Side-chain swaps in a minibinder against an Oceanospirillaceae DUF2442 protein

The surface covered by the binder lay mainly on strands and loops of the target, a DUF2442 domain-containing protein from Oceanospirillaceae, where a phenylalanine, several leucines and a proline sat among charged side chains. The 72-residue minibinder met it with two helices. All structures and binding effects here were predicted by a model, and experiments might show something different.

Target sequence: MKITLEQLIAGKVQRLFLRSFENSLYLTEVEMEEGRFTVCDASGLPLKFRNQLDAKKPFKGLRITDTWLLQESAYNEMIGMPSGRVEPLQVKLLNPDQDLS

Starting binder: NHLSYAEIILILFRMISFVDRKIEKEERRTGDEEDPELKKLRGEKAILDNIFEFYVEKHPEMADRLERGEPQ

Co-folded model of the target and the binder:
């Protein structure tokens, strides 16, 4: 499911996820009562960020109280796992309104 | 030797980044929206963007198919 920043309503975002690919690309997902959405531009293309701080900035002011990093790793899927599948590492982060420079 | 979900996303992102830089360069160089090289690059960008969007919407289930060397 996809959503734009414009469609987000303060207090309605239950969780923010920053999905990280090798610490060089960050995609953003939000969990709401209706489900889980990839945050996209008006054309439906996922927003792309190069670092965590930039990824959080658009979400300031939305009163988000639960924020997580989901670290995807290519090497985990290639290392000796029977299925070739590894769940992302999940790390609690400061919320956008708490993360100051 | 297979590509994971994460590797596919990163490869696409790097290809898009490279094409974006070339587009920016050509825009500054030509100033003509009808320039053939600029139109070619923009077509390539549109294709890559669509493929990127497709794979971002896929999860580990899609990774099993990609491990067999059959991208969608």
């Amino acid at each position: 499911m996809k959503i734009t920043l414009e469609q987000l309503i303060a207090g309605k975002v239950q969780r923010l996820f920053l999905r990280s690919f090798e610490n060089s690309l960050y995609l953003t997902e939000v969990e709401m009562e209706e489900g889980r959405f990839t945050v996209c531009d008006a054309s439906g293309l996922p927003l792309k960020f190069r670092n965590q701080l930039d990824a959080k900035k658009p979400f300031k002011g939305l009163r988000i109280t639960d924020t997580w990093l989901l670290q995807e790793s290519a090497y985990n899927e290639m290392i000796g796992m029977p299925s070739g599948r590894v769940e992302p590492l999940q790390v609690k982060l400061l919320n956008p309104d708490q993360d100051l420079s | 030797n297979h590509l994971s979900y994460a590797e596919i996303i990163l490869i696409l992102f790097r290809m898009i980044s490279f094409v974006d830089r070339k587009i920016e360069k050509e825009e500054r160089r030509t100033g003509d929206e009808e320039d053939p090289e600029l139109k070619k690059l923009r077509g390539e960008k549109a294709i890559l963007d669509n493929i990127f969007e497709f794979y971002v919407e896929k999860h580990p289930e899609m990774a099993d198919r990609l491990e067999r060397g059959e991208p969608q």

The starting binder served as the current lead, the design on which each step was built and against which it was judged. Step 1 made the swaps L10F and F13I in helix 1, where L10 had rested on target F21 and E22, and F13 on target L25, K48 and R50. The result was a far poorer predicted binder. It could not be placed reliably on the target, perhaps because adding bulk at one site and removing it at the other spoiled the fit.

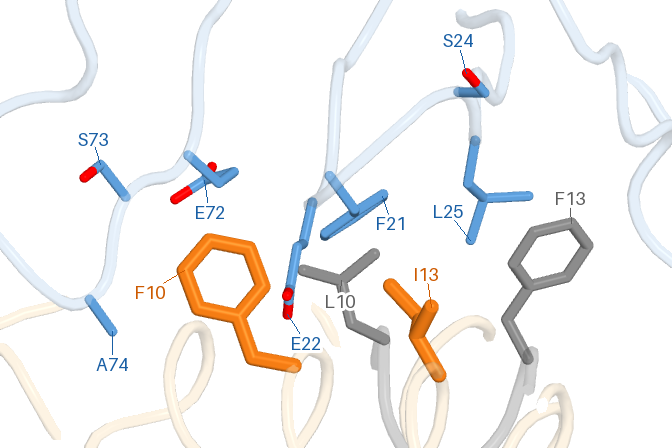
Binder L10F and F13I near target F21, E22 and L25, with old side chains gray, new ones orange and target residues blue. In every panel, a dashed line is a polar contact in that particular model; the text goes by what most predictions agree on, which may be fewer bonds.

Step 2 paired F13I with E53D, removing the ring that lay on target L25, K48 and R50 and shortening a helix 2 glutamate that touched target P46 and formed a salt bridge with K2. This was predicted to be very harmful. No dependable binding geometry emerged. Both steps so far shared F13I, which cast suspicion on the loss of the ring without isolating it.

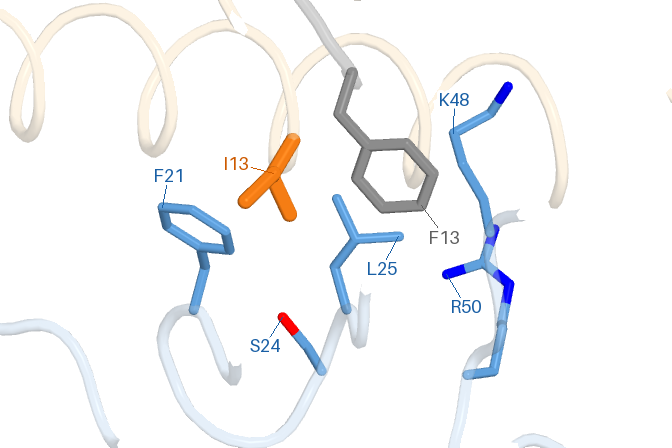
Binder F13I with target L25, K48 and R50.

In step 3, A46K and P60L changed two helix 2 residues that had no lasting contact with the target. The variant was a better predicted binder and became the current lead. K46 stayed clear of the target, while L60 settled against its R19, E29 and T38. The binder shifted, bringing H59 onto target F21 and E67 onto target P88 as Y5 left F21. Leucine probably added packing surface and suited the helix better than proline, although a contribution from K46 could not be excluded.

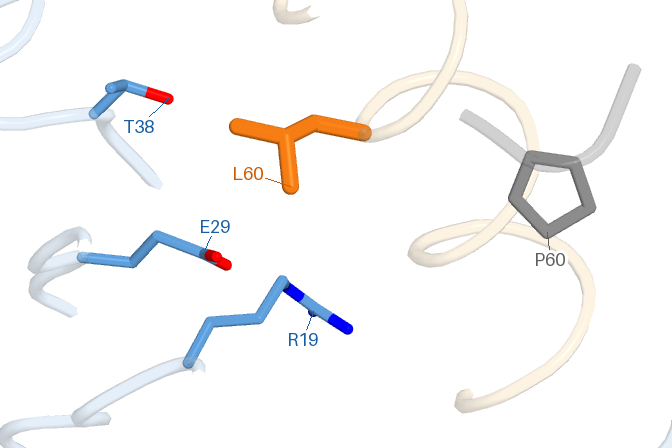
Binder P60L with target R19, E29 and T38, the old binder laid onto the new pose.

Step 4 introduced E53D and H59D in helix 2. E53 had contacted target K2 and P46, and H59 had lain against target F21 while hydrogen bonding to E72. By the model, the variant was much less likely to bind. D53 kept the salt bridge to K2, but D59 lost the F21 contact and put a negative charge beside E72, so repulsion was a plausible cause.

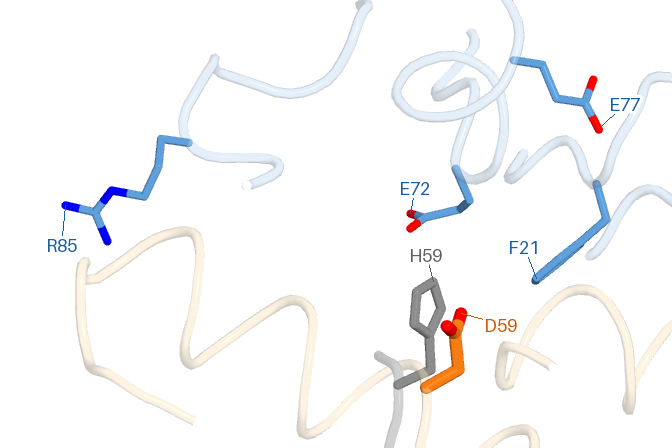
Binder H59D with target F21, E72, E77 and R85.

E53N and L60E followed in step 5, altering the salt bridge partner of target K2 and the leucine on target R19, E29 and T38. The pair was predicted to be harmless but brought no gain and was not kept. N53 hydrogen bonded to K2, and binder E57 took up the salt bridge. E60 hydrogen bonded to T38, which may have offset its nearness to the acidic E29.

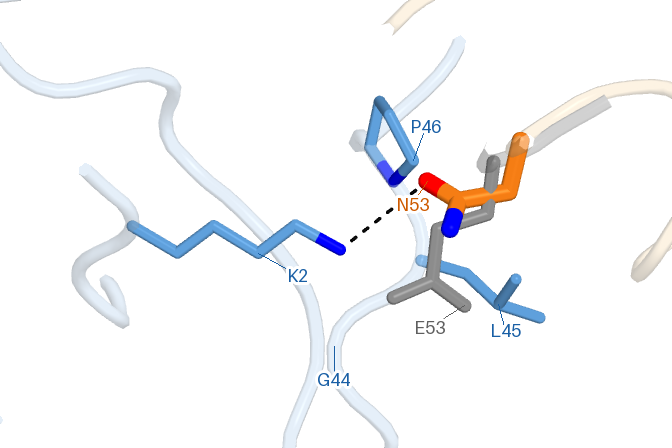
Binder E53N with target K2, L45 and P46.

Step 6 tested D49E and E67A in helix 2. D49 had touched target L45, while E67 had formed salt bridges with target R19 and R36 and lain against E87 and P88. The variant was about as likely to bind, by the model, and the current lead stood. E49 still met L45, whereas A67 only grazed E87. The lost bridges may have been worth little, or been balanced by removing an acid near target E72.

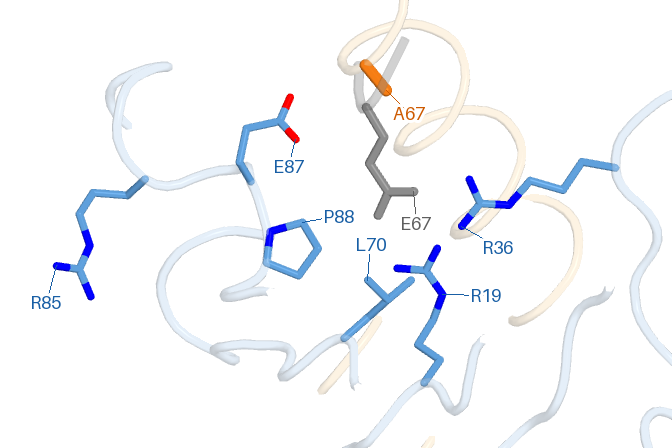
Binder E67A with target R19, R36, E87 and P88.

Step 7 combined V56M, at a valine seated on target L27 and P46, with D64E, at a residue that just reached target R36. Together they were predicted to be strongly harmful. The model found no convincing complex, possibly because the long methionine did not fit a space suited to compact valine.

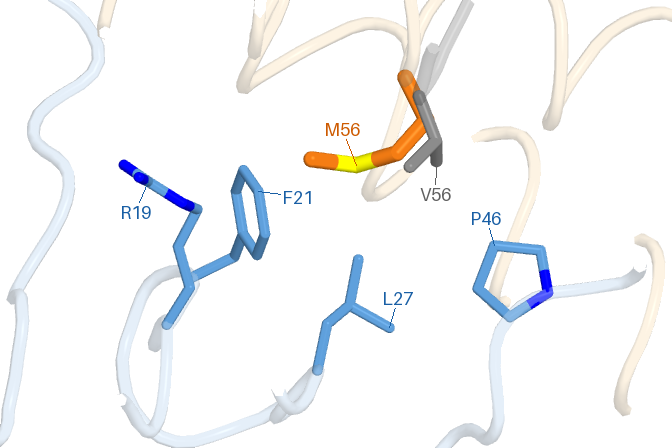
Binder V56M with target F21, L27 and P46.

In step 8, D49L and E67Q removed two acids, one beside target L45 and the other paired with target R19 and R36. This gave a much poorer predicted binder, with no trustworthy placement. Since position 67 had accepted alanine, the leucine at 49 seemed the likelier cause.

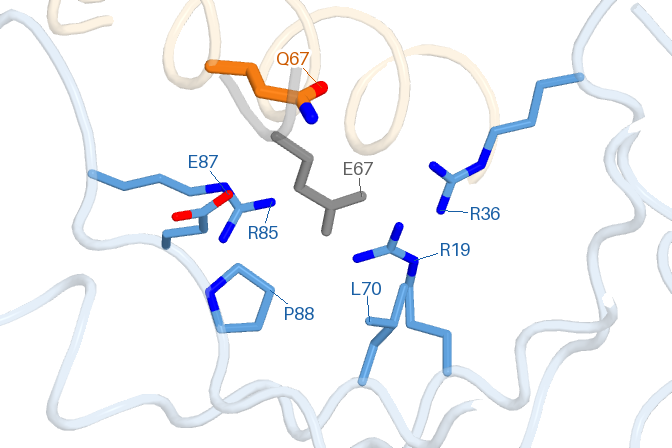
Binder E67Q with target R19, R36, E87 and P88, the variant laid onto the earlier design's pose.

Step 9 joined D49L, again next to target L45, with A63S, at an alanine that brushed target R19 and R85. By the model, binding became far less likely. L49 still touched L45 and S63 hydrogen bonded to R85, but binder E53 and V56 came off target P46, and L60 off target E29. The recurrence of D49L suggested that leucine there unsettled helix 2, despite its hydrophobic neighbor on the target.

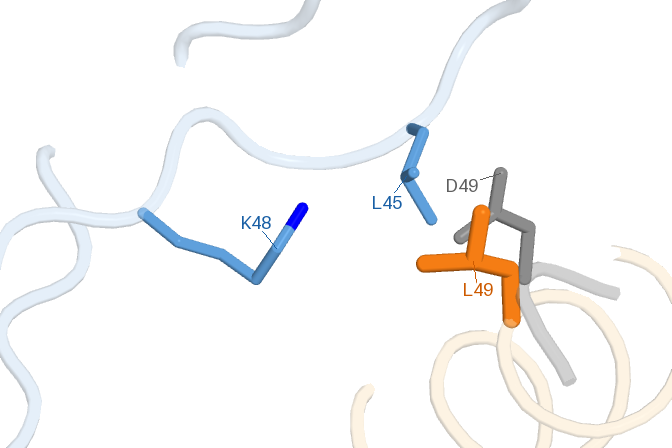
Binder D49L with target L45 and K48.

Two helix 1 arginines were replaced in step 10, through R14A and R21E. R14 had made marginal contact with target S24, and R21 had sat near the likewise positive target R50. The swaps were predicted to be harmless, with no advantage, and were not carried forward. Neither new residue held a contact, suggesting that both positions were peripheral.

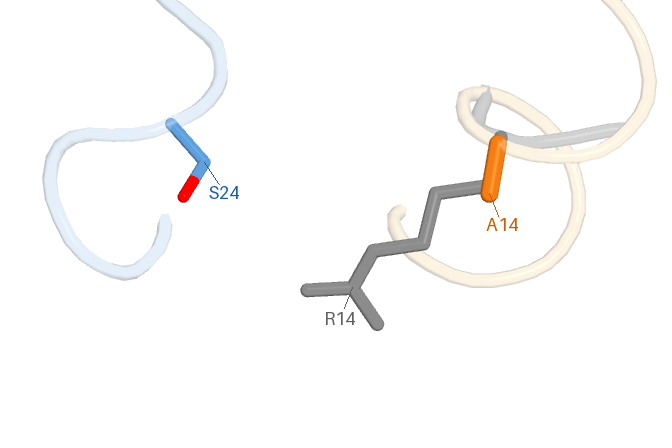
Binder R14A with target S24.

Step 11 used D49M and E67W to put large hydrophobic groups where acids had faced target L45 and target R19 and R36. The variant was a far poorer predicted binder and had no well-defined bound position. Tryptophan may have been too bulky, but the result also fitted a preference for an acid at 49.

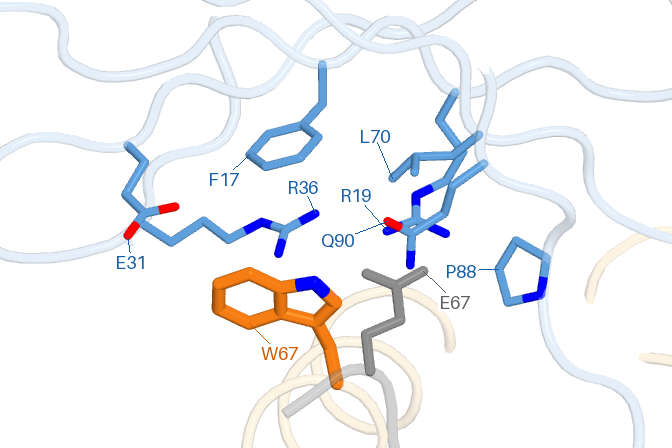
Binder E67W with target F17, R19, R36 and P88.

F13L and E53Y made up step 12, changing the ring on target L25, K48 and R50 and the glutamate on target K2 and P46. They were predicted to be very harmful, and the complex was too uncertain to read contacts from. Leucine may have covered less surface than the ring, or tyrosine may have crowded the site around K2.

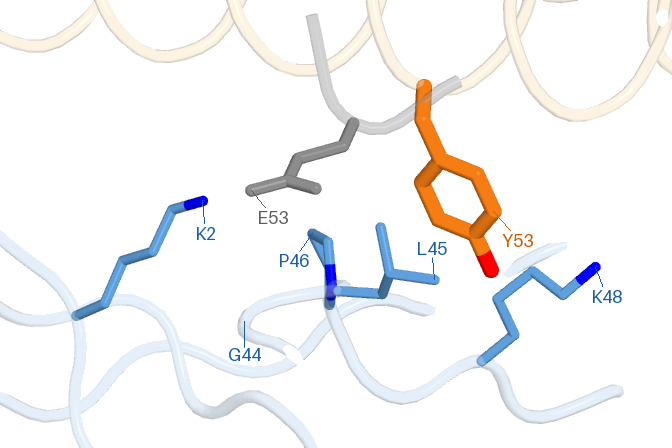
Binder E53Y with target K2, L45, P46 and K48.

Step 13 made A6T and L10K, at residues that both leaned on target F21, with L10 also reaching E22. The design was less likely to bind, by the model. Both new residues still touched F21, but K10 formed no salt bridge with E22. The binder shifted, and its F13 and S17 lost their packing and hydrogen bond with target R50. More polar groups beside F21 may have displaced helix 1.

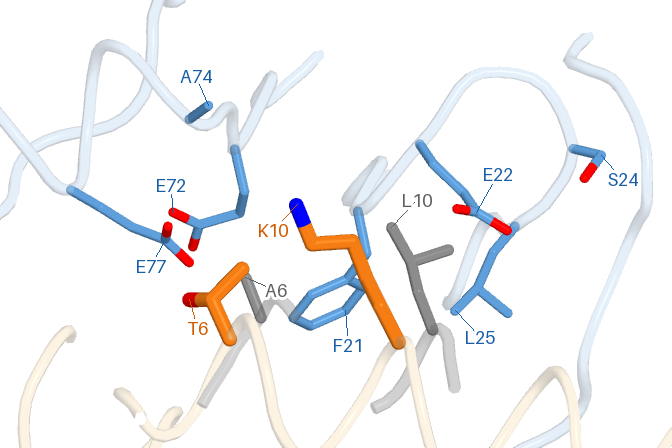
Binder L10K and A6T with target F21, E22 and E77.

In step 14, A6L enlarged the alanine against target F21, and F52I removed a helix 2 ring from target L25 and K48. A much poorer predicted binder resulted, one that the model could not dock with confidence. Crowding at 6 and lost aromatic packing at 52 were both reasonable explanations.

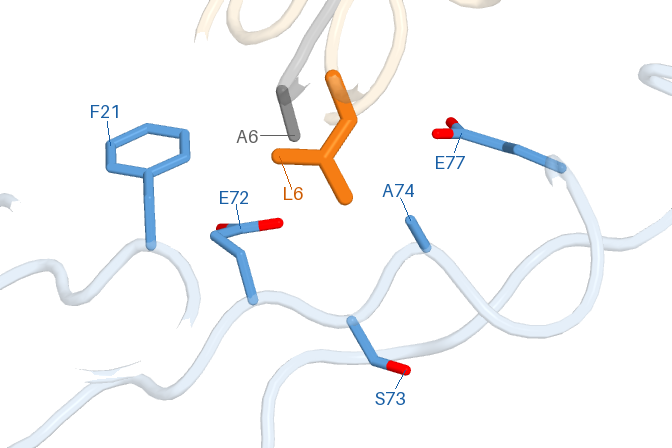
Binder A6L with target F21, A74 and E77.

Step 15 brought F13V, at the ring spanning target L25, K48 and R50, and A63L, at the alanine lightly touching target R19 and R85. The pair was predicted to be harmful. V13 met L25 and K48 but fell short of R50, and L63 made only glancing contacts. Binder F52 moved from target L25 to L45 and P46, hinting that a smaller residue at 13 disturbed the neighboring packing.

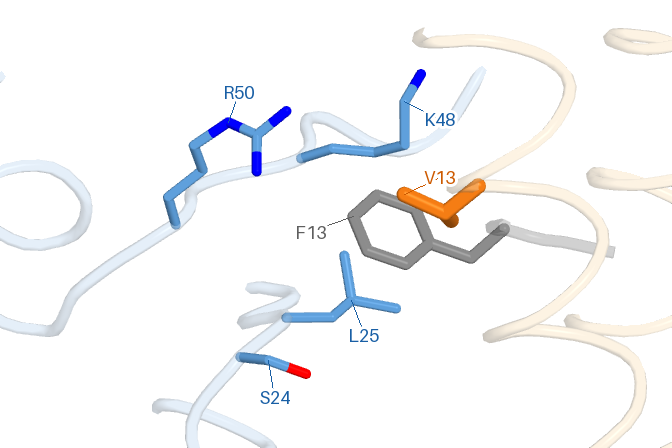
Binder F13V with target L25, K48 and R50.

Step 16 applied A63R to the same alanine near target R19 and R85, along with E70L at a loop residue with no regular target contact. By the model, this variant was more likely to bind, and it became the current lead. R63 formed a salt bridge with target E72, hydrogen bonded to the backbone of V86 and lay against P88. These gains apparently outweighed its closeness to the positive target R19 and some lost packing by binder L60 and E67. L70 made no steady contact, so the structure pointed to R63, though neither swap was tested alone.

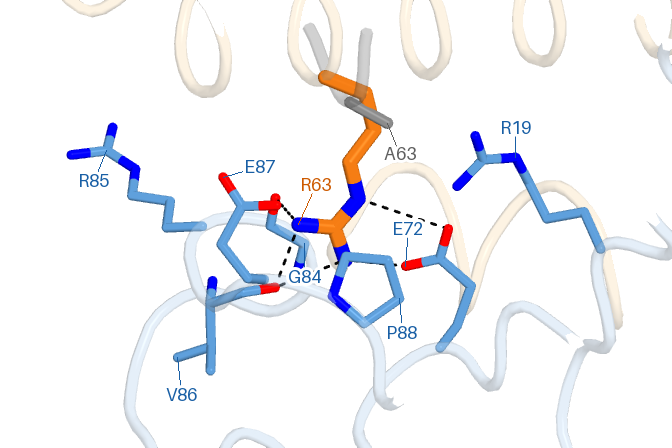
Binder A63R with target R19, E72, V86 and P88.

In step 17, E53N changed the glutamate bridged to target K2, and L66R a leucine that skimmed target G84 and R85. The variant was a poorer predicted binder. N53 hydrogen bonded to K2 and touched target L45, binder E57 bridged to K2, and R66 remained at the margin. These contacts did not explain the loss, although the earlier tolerance of E53N made L66R the more probable cause.

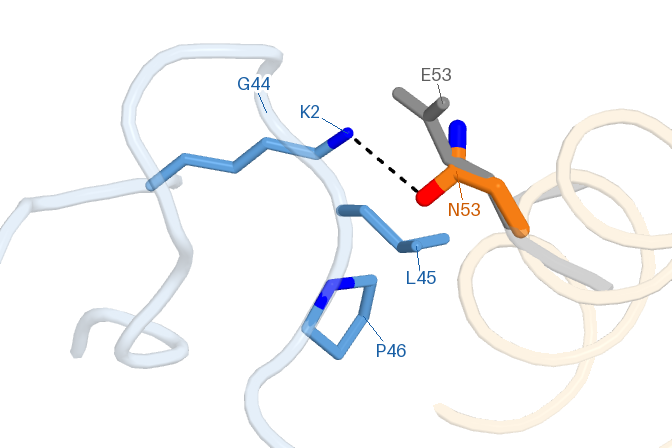
Binder E53N beside target K2, G44, L45 and P46.

Step 18 coupled A6N, at the alanine on target F21, with L66D, at the leucine near target G84 and R85. This combination was predicted to be harmful. N6 kept the F21 contact and added hydrogen bonds to target E77 and the S73 backbone, D66 stayed peripheral, and binder V56 left target P46. The new bonds may not have repaid the cost of taking a polar group out of water, or L66 may have supported the binder's own fold.

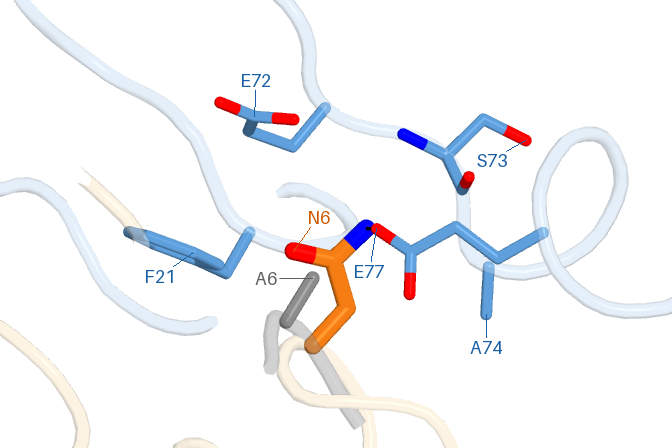
Binder A6N with target F21, S73 and E77.

Step 19 made the conservative swaps I9M and L10I, where both old residues had touched target F21 and L10 had also met E22. Binding was less likely, by the model. Those contacts survived, and I10 also reached target S24 and L25. In helix 2, however, H59 and R63 lost their hydrogen bonds to target E72 and V86, and L60 left target R19. Extra contact on one helix appeared to come at the other's expense.

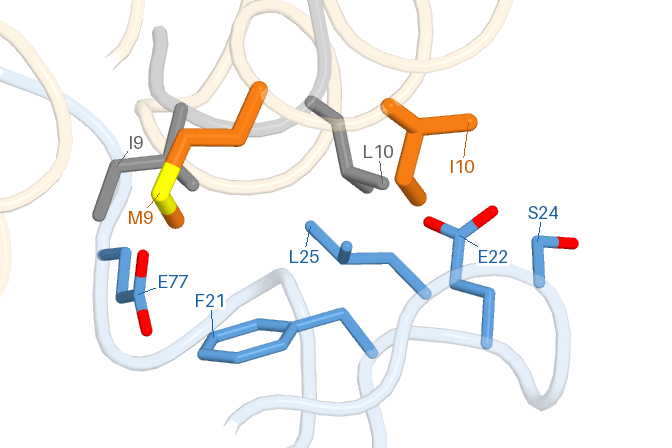
Binder L10I and I9M with target F21, E22, S24 and L25.

The best design overall came from step 16 and carried A46K, P60L, A63R and E70L. It was a far better predicted binder than the start, with a confidently modelled interface.

Final binder: NHLSYAEIILILFRMISFVDRKIEKEERRTGDEEDPELKKLRGEKKILDNIFEFYVEKHLEMRDRLERGLPQ

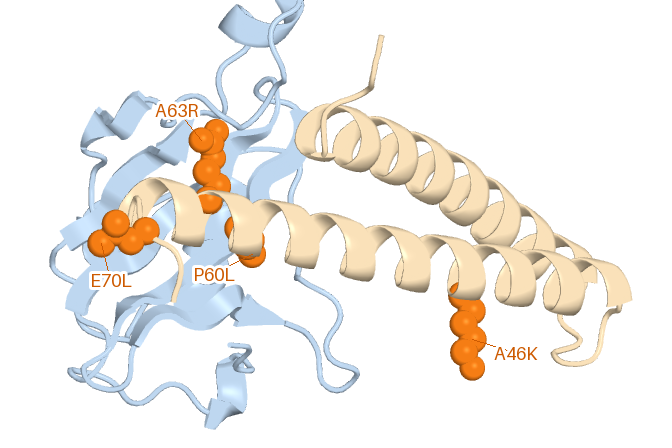
The whole final complex, with the target pale blue, the binder pale orange and side chains that differ from the start as orange spheres.

Because swaps came in pairs, the preferences at single positions remained inferences. The predictions favored a closely fitted hydrophobic center on the binder: a small A6 with aliphatic I9 and L10 around target F21, aromatic F13 and F52 over target L25 and K48, and a compact V56 on target L27 and P46. Around it they favored an acid at 49 and a polar partner for target K2 at 53, while S17, never varied, hydrogen bonded to target R50. The gains were associated with the far end of helix 2, where L60 met target R19 and both H59 and a long, positive R63 engaged target E72. Binder positions 14 and 21 tolerated change. The swaps to avoid, by the model, were those that shrank the aromatic residues, reshaped the side chains around target F21, lengthened V56, made position 49 hydrophobic, charged position 66 or put an acid at 59.